Q: The target is an excisionase-family DNA-binding protein from Nitrobacteraceae, possibly a single domain of it: MSPSQAIALEAPLVASPNQAMKTLLVSRETLYKLINAGELESYTEGKSRRITVASIDAYVKRRLATEAQRRADRGAARGGAAA

The starting binder is this nanobody: QVQLQESGGGLVQAGGSLRLSCAASGFTVSLVNMGWYRQAPGKEREFVAAIQLDGITDYADSVKGRFTISRDNAKNTVYLQMNSLKPEDTAVYYCAALIVERGPLVNYWGQGTQVTVSS

Computed backbone of the complex, before any changes:
Amino acid sequence: MSPSQAIALEAPLVASPNQAMKTLLVSRETLYKLINAGELESYTEGKSRRITVASIDAYVKRRLATEAQRRADRGAARGGAAA
Amino acid sequence: QVQLQESGGGLVQAGGSLRLSCAASGFTVSLVNMGWYRQAPGKEREFVAAIQLDGITDYADSVKGRFTISRDNAKNTVYLQMNSLKPEDTAVYYCAALIVERGPLVNYWGQGTQVTVSS
Repeated sequence: MSPSQAIALEAPLVASPNQAMKTLLVSRETLYKLINAGELESYTEGKSRRITVASIDAYVKRRLATEAQRRADRGAARGGAAA
Repeated sequence: QVQLQESGGGLVQAGGSLRLSCAASGFTVSLVNMGWYRQAPGKEREFVAAIQLDGITDYADSVKGRFTISRDNAKNTVYLQMNSLKPEDTAVYYCAALIVERGPLVNYWGQGTQVTVSS
């Protein structure tokens, strides 16, 4: 039985909206909110939108860092409150 | 080793409900983004729902109000509660995880579970 397969995002420098959605696990609505807010870098080439892989990676790493900090803060507050 | 195992699929009549489960091993579900995609015959795999590591949920327009994604951290499992099922929900449903390791971003996918909604 084949286990889950990994999909690496490294060969292309850009991704389509569908590829970015699949990588980030977000709806199309959320993807475009991120683009419009400047969280992801993109450009249009003809009728196609390209999202830079570098910006996808940077966004994910910012989200991980923010969540790690939030959990550390919550742990410290919970410990103090239990007193 | 990362593994995702979907279960809970089956045959159900329109208007019915199913709950899909995605049991994860090799990582902690609350530390990653988890989601569900589906693929109907002859169509591309499409986004259904996701739960981010901070607990924020996201849904495709076609399932909003009918499907609910959740997770049980103690069981290391993610769920998709599907209510008010329609024939157009017929598809193979895949669980996915975005796991960040040193190096490039890596998505992991399960093998899928069949959901068939009859009229």

Where do they meet?

A: The site includes the target's Leu25–Ser27 loop, the helical residues flanking it, and a helical face from Ile56 to Arg71. Numbering is sequential along each chain. All structures and binding effects here are computed, not measured. Each variant is built on and compared with the reference, the best design so far.

Q: What about valine in place of Ala96, which rests against the target's Leu25 from CDR3?

A: The variant ranks higher and becomes the reference. Valine touches the same leucine, and its extra methyl groups probably fill the space around it better.

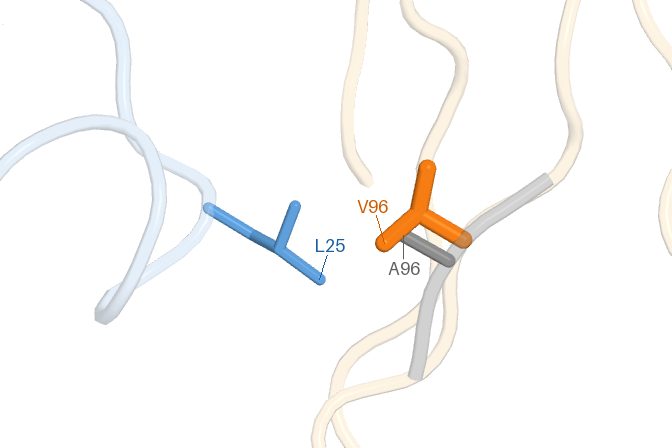
Valine (orange) in place of Ala96 (gray), beside target Leu25 (blue). These views use one predicted model apiece and draw its polar contacts as dashes; the text counts only contacts that most of the models share.

Q: In CDR2, Asp54 forms a salt bridge with target Arg63. What does tyrosine in its place do?

A: It is predicted to diminish binding. The ring lies against target Arg63, Thr66, Glu67 and Arg70, with a hydrogen bond to Glu67's backbone. That broader contact apparently cannot replace the charge pair.

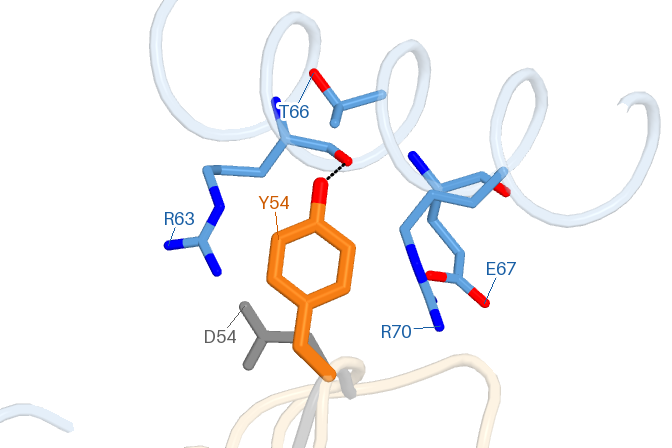
Tyrosine in place of Asp54, with target Arg63, Thr66, Glu67 and Arg70.

Q: And asparagine in place of Leu98, a CDR3 residue touching target Val60?

A: That is predicted to be neutral, so the reference stays. Asparagine meets target Leu25 instead, and among the binder's hydrogen bonds to the target backbone, Gln52 gains one while Asn33 loses one. Leucine's contact with Val60 seems dispensable.

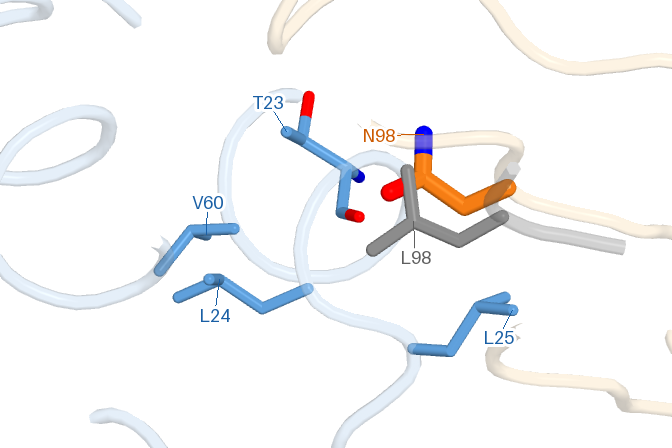
Asparagine in place of Leu98, with target Thr23, Leu24, Leu25 and Val60.

Q: The backbone of CDR1's Ser30 hydrogen-bonds to target Arg71. What about tryptophan in place of that serine?

A: The swap is predicted to be tolerated, without gain. The bond persists, presumably because it needs no particular side chain.

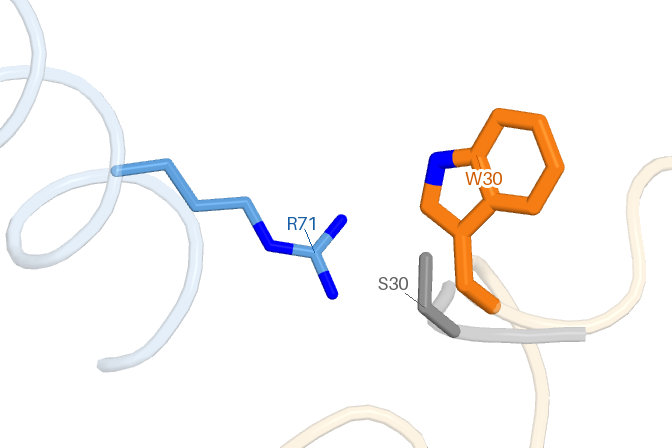
Tryptophan in place of Ser30, beside target Arg71.

Q: Ala50 in CDR2 sits against target Leu25. How does valine fare in its place?

A: The modelled interface deteriorates sharply. Valine still touches Leu25 and the binder's Leu98 now reaches it, but framework Tyr37 and Phe47 lose it, and Tyr37 also loses its bond to target Lys22's backbone. Added bulk here probably displaces the loop.

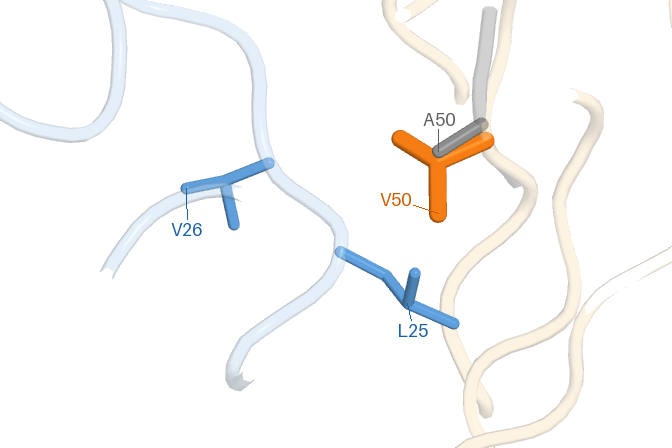
Valine in place of Ala50, with target Leu25 and Val26.

Q: What about tryptophan in place of CDR2's Gln52, which only grazes target Arg63 in the reference?

A: It ranks about level. Tryptophan contacts target Leu24, Val26, Tyr59 and Arg63 and bonds to Leu25's backbone, while the binder's Asn33 loses touch with Leu25. The contacts don't explain why so much added packing brings no benefit.

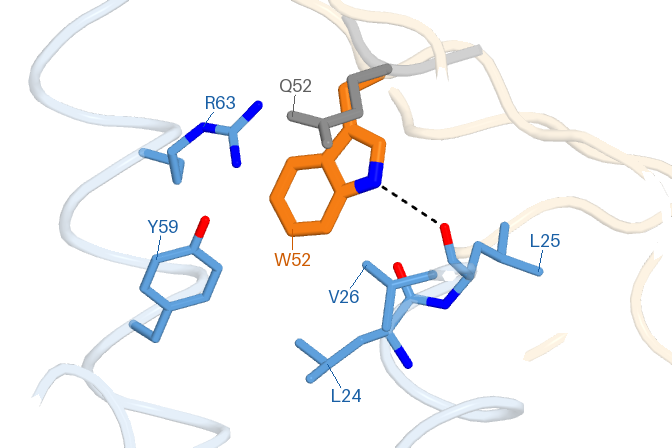
Tryptophan in place of Gln52, with target Leu24, Leu25, Val26, Tyr59 and Arg63.

Q: Asp58 in CDR2 lies against target Val26 and Ser27 and hydrogen-bonds to Ser27 and Thr30. Asn107 in CDR3 brushes target Lys22 and Thr23. What happens with leucine in place of Asp58 and phenylalanine in place of Asn107?

A: The pair is predicted to be severely damaging, and no reliable bound arrangement emerges. Leucine cannot make aspartate's side-chain hydrogen bonds, which may matter, but either swap could be responsible.

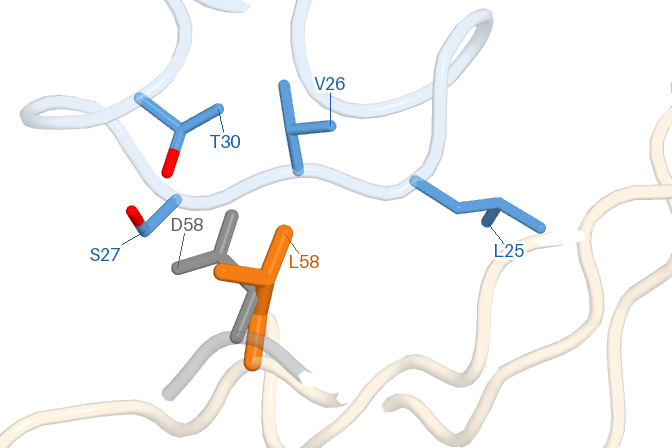
Leucine in place of Asp58, with target Leu25, Val26, Ser27 and Thr30.

Q: And arginine in place of Leu31, a CDR1 residue in faint contact with target Leu64 and Arg71?

A: The predicted effect is neutral. The new positive charge lies near Arg71's, but solvent may soften the repulsion at this loosely engaged position.

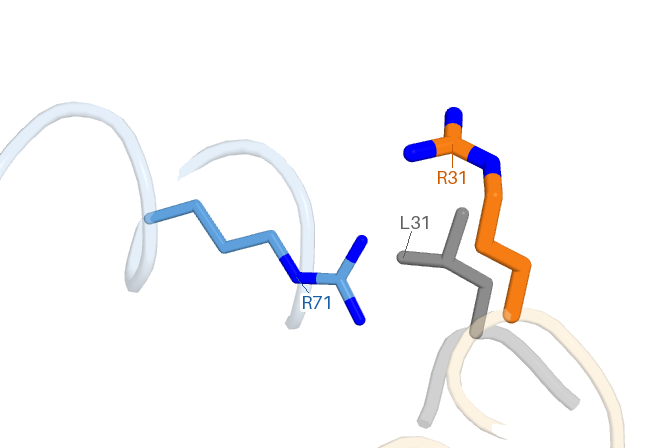
Arginine in place of Leu31, beside target Arg71.

Q: Returning to the binder's Gln52 and its marginal contact with target Arg63, what about glutamate in its place?

A: That variant ranks lower. Glutamate forms a salt bridge with Arg63, but the binder's Asn33 loses its contacts with target Leu24 and Leu25. Since uncharged glutamine and tryptophan both fit, the cost may lie in partly burying a charge.

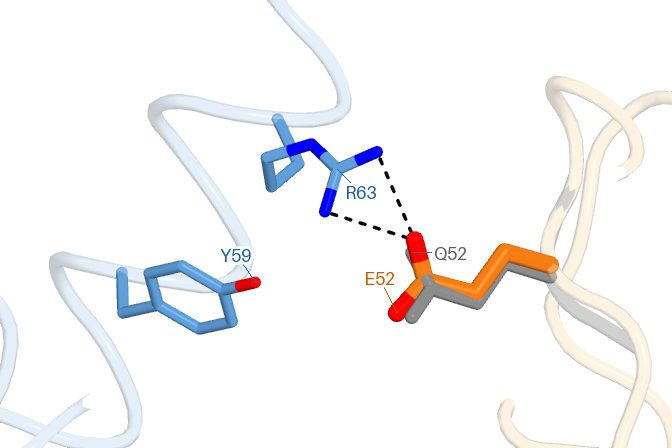
Glutamate in place of Gln52, with target Tyr59 and Arg63.

Q: What does tyrosine do in place of Asn107, which lightly touches target Lys22 and Thr23?

A: It is predicted to be strongly deleterious. Tyrosine presses against both and bonds to Thr23's backbone, while the binder's Asn33 and Tyr37 lose contacts with target Leu24 and Leu25, respectively. The ring may shift how the binder sits, though the same losses accompany the neutral swap at position 98.

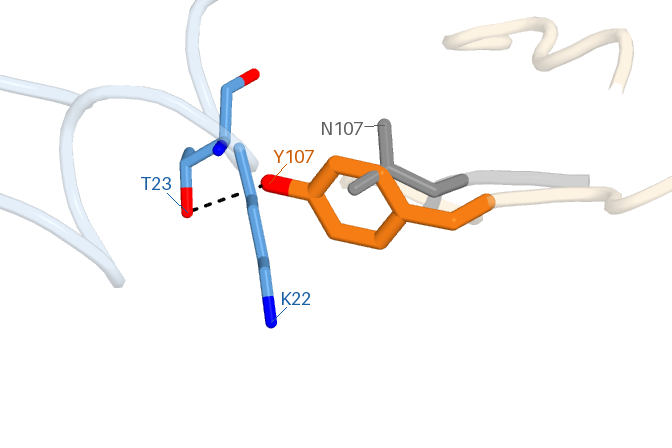
Tyrosine in place of Asn107, with target Lys22 and Thr23.

Q: And aspartate in place of Asn107, beside those same target residues?

A: The modelled interface deteriorates, though less than with tyrosine. Aspartate only skims Lys22, forming no salt bridge, and the same Asn33 and Tyr37 contacts disappear. As size hardly changes, the neutral amide itself seems to matter.

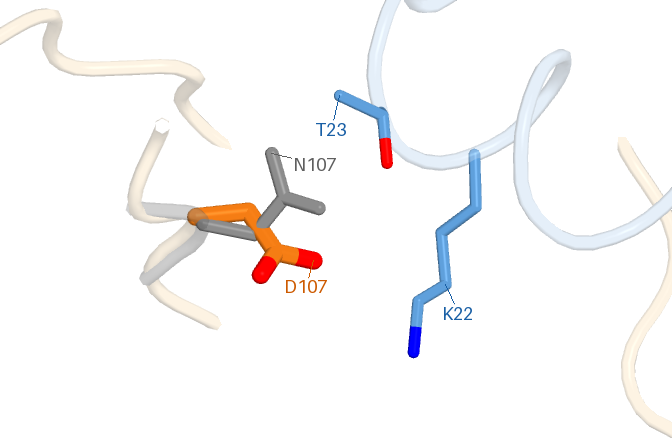
Aspartate in place of Asn107, with target Lys22 and Thr23.

Q: CDR3's Leu105 rests on target Thr23 and Val60. What about phenylalanine in its place, with glutamine in place of the lightly engaged Asn107?

A: Together they are predicted to diminish binding. Phenylalanine keeps leucine's partners and adds target Ile56 and Asp57, glutamine bonds to target Lys22's backbone, and the binder's Tyr37 loses target Leu25. Both side chains grow, so crowding is plausible, but their effects cannot be separated.

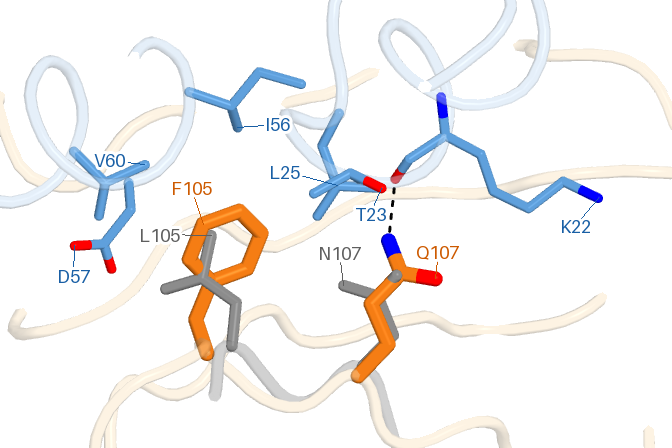
Phenylalanine in place of Leu105 and glutamine in place of Asn107, with target Lys22, Thr23, Leu25, Ile56, Asp57 and Val60.

Q: How about aspartate in place of Ser30, whose backbone bonds to target Arg71, plus isoleucine in place of Leu31, which grazes target Leu64 and Arg71?

A: The ranking is essentially unchanged. Aspartate trades the backbone bond for a salt bridge with Arg71, isoleucine makes no lasting contact, and the binder's Val32 reaches Leu64. Gains and losses may cancel.

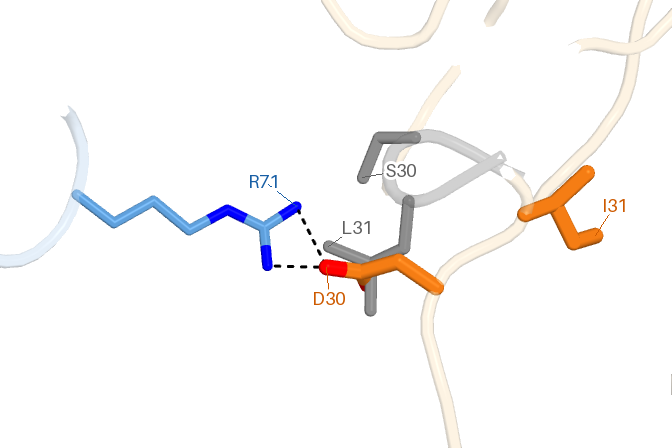
Aspartate in place of Ser30 and isoleucine in place of Leu31, beside target Arg71, with the old binder laid onto the new pose.

Q: Leu53 in CDR2 touches target Glu67, and its backbone bonds to target Arg71. What does isoleucine do in its place?

A: It is predicted to be tolerated. Both contacts remain and target Leu64 is added, apparently too small a change to matter. The reference still carries only the Val96 swap.

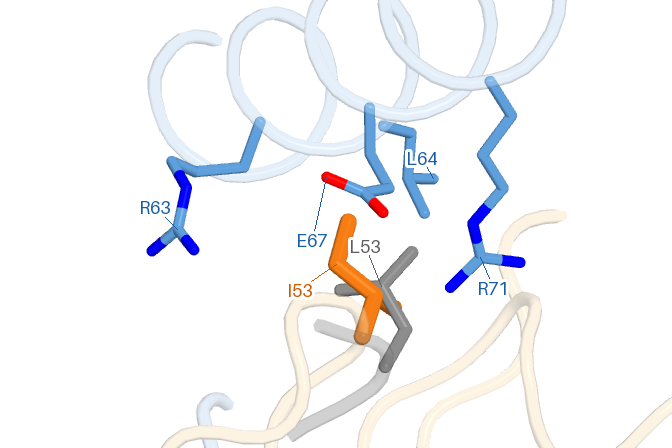
Isoleucine in place of Leu53, with target Arg63, Leu64, Glu67 and Arg71.

Q: What about aspartate in place of Ser30 with valine in place of Leu53, changing both residues whose backbones bond to target Arg71?

A: This is predicted to boost binding, and both swaps enter the reference. Asp30 now holds Arg71 through a salt bridge as well as the backbone bond. Val53 keeps its own bond and meets target Leu64 and Glu67. Elsewhere in the binder, Gln52, Asp54 and Val100 gain contacts while Asn33 loses some. The smaller valine may let the charge pair settle, but neither swap is assessed alone.

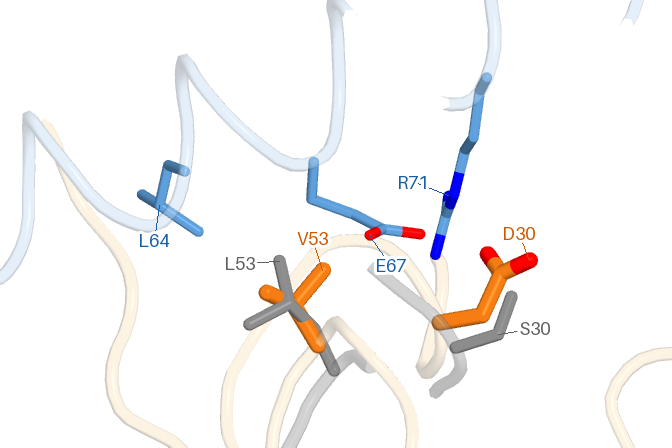
Aspartate in place of Ser30 and valine in place of Leu53, with target Leu64, Glu67 and Arg71.

Q: In this reference, the binder's Leu98 lies against target Thr23 and Val60. What about threonine in its place?

A: It is predicted to be advantageous and is kept. Threonine hydrogen-bonds to Thr23's backbone. The binder's Asn33 regains target Leu25 and the backbone of its Gly103 bonds to target Lys61, although its Val100 and Trp109 lose target Leu64 and Lys22, respectively. A short side chain with a well-placed hydroxyl probably lets CDR3 reseat; the asparagine variant suggests polarity alone is insufficient.

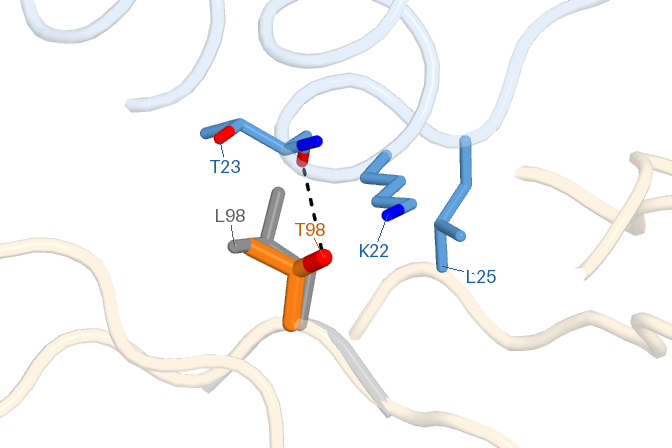
Threonine in place of Leu98, with target Lys22, Thr23 and Leu25 and the old binder laid onto the new pose.

Q: Which design is best overall?

A: The one carrying Asp30, Val53, Val96 and Thr98, which ranks far higher than the start and has a confidently predicted interface: QVQLQESGGGLVQAGGSLRLSCAASGFTVDLVNMGWYRQAPGKEREFVAAIQVDGITDYADSVKGRFTISRDNAKNTVYLQMNSLKPEDTAVYYCVATIVERGPLVNYWGQGTQVTVSS

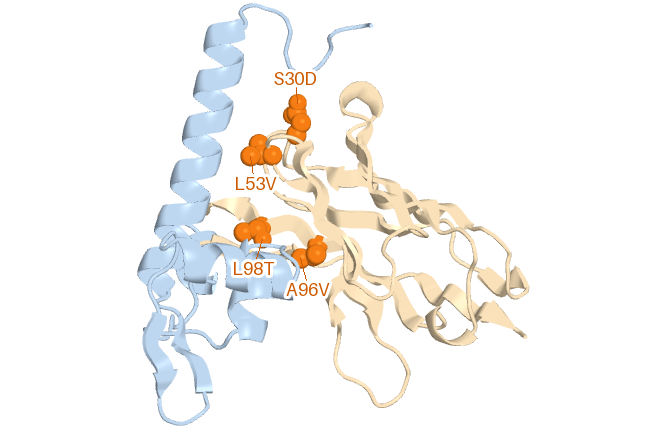
The final complex, with the target pale blue, the binder pale orange and the changed side chains as orange spheres.

Q: What does this target want from a binder?

A: The predictions favor closely sized nonpolar side chains around target Leu25: valine at binder position 96, but alanine at 50. They favor small polar residues nearby, with the binder's Asp58 bonding to target Ser27 and Thr30, and its Thr98 and Asn107 to the target backbone. Along the helix, they favor binder aspartates at 54 and 30 facing target Arg63 and Arg71, the latter aspartate together with Val53. The binder's Leu105 covers target Val60, while framework Tyr37, Phe47 and Lys64 add contacts that no swap probes.

They disfavor extra bulk at binder position 50, a negative charge at 52, trading the salt bridge at 54 for an aromatic ring, and larger or acidic replacements for Asn107. Added contacts alone are a poor guide to predicted binding.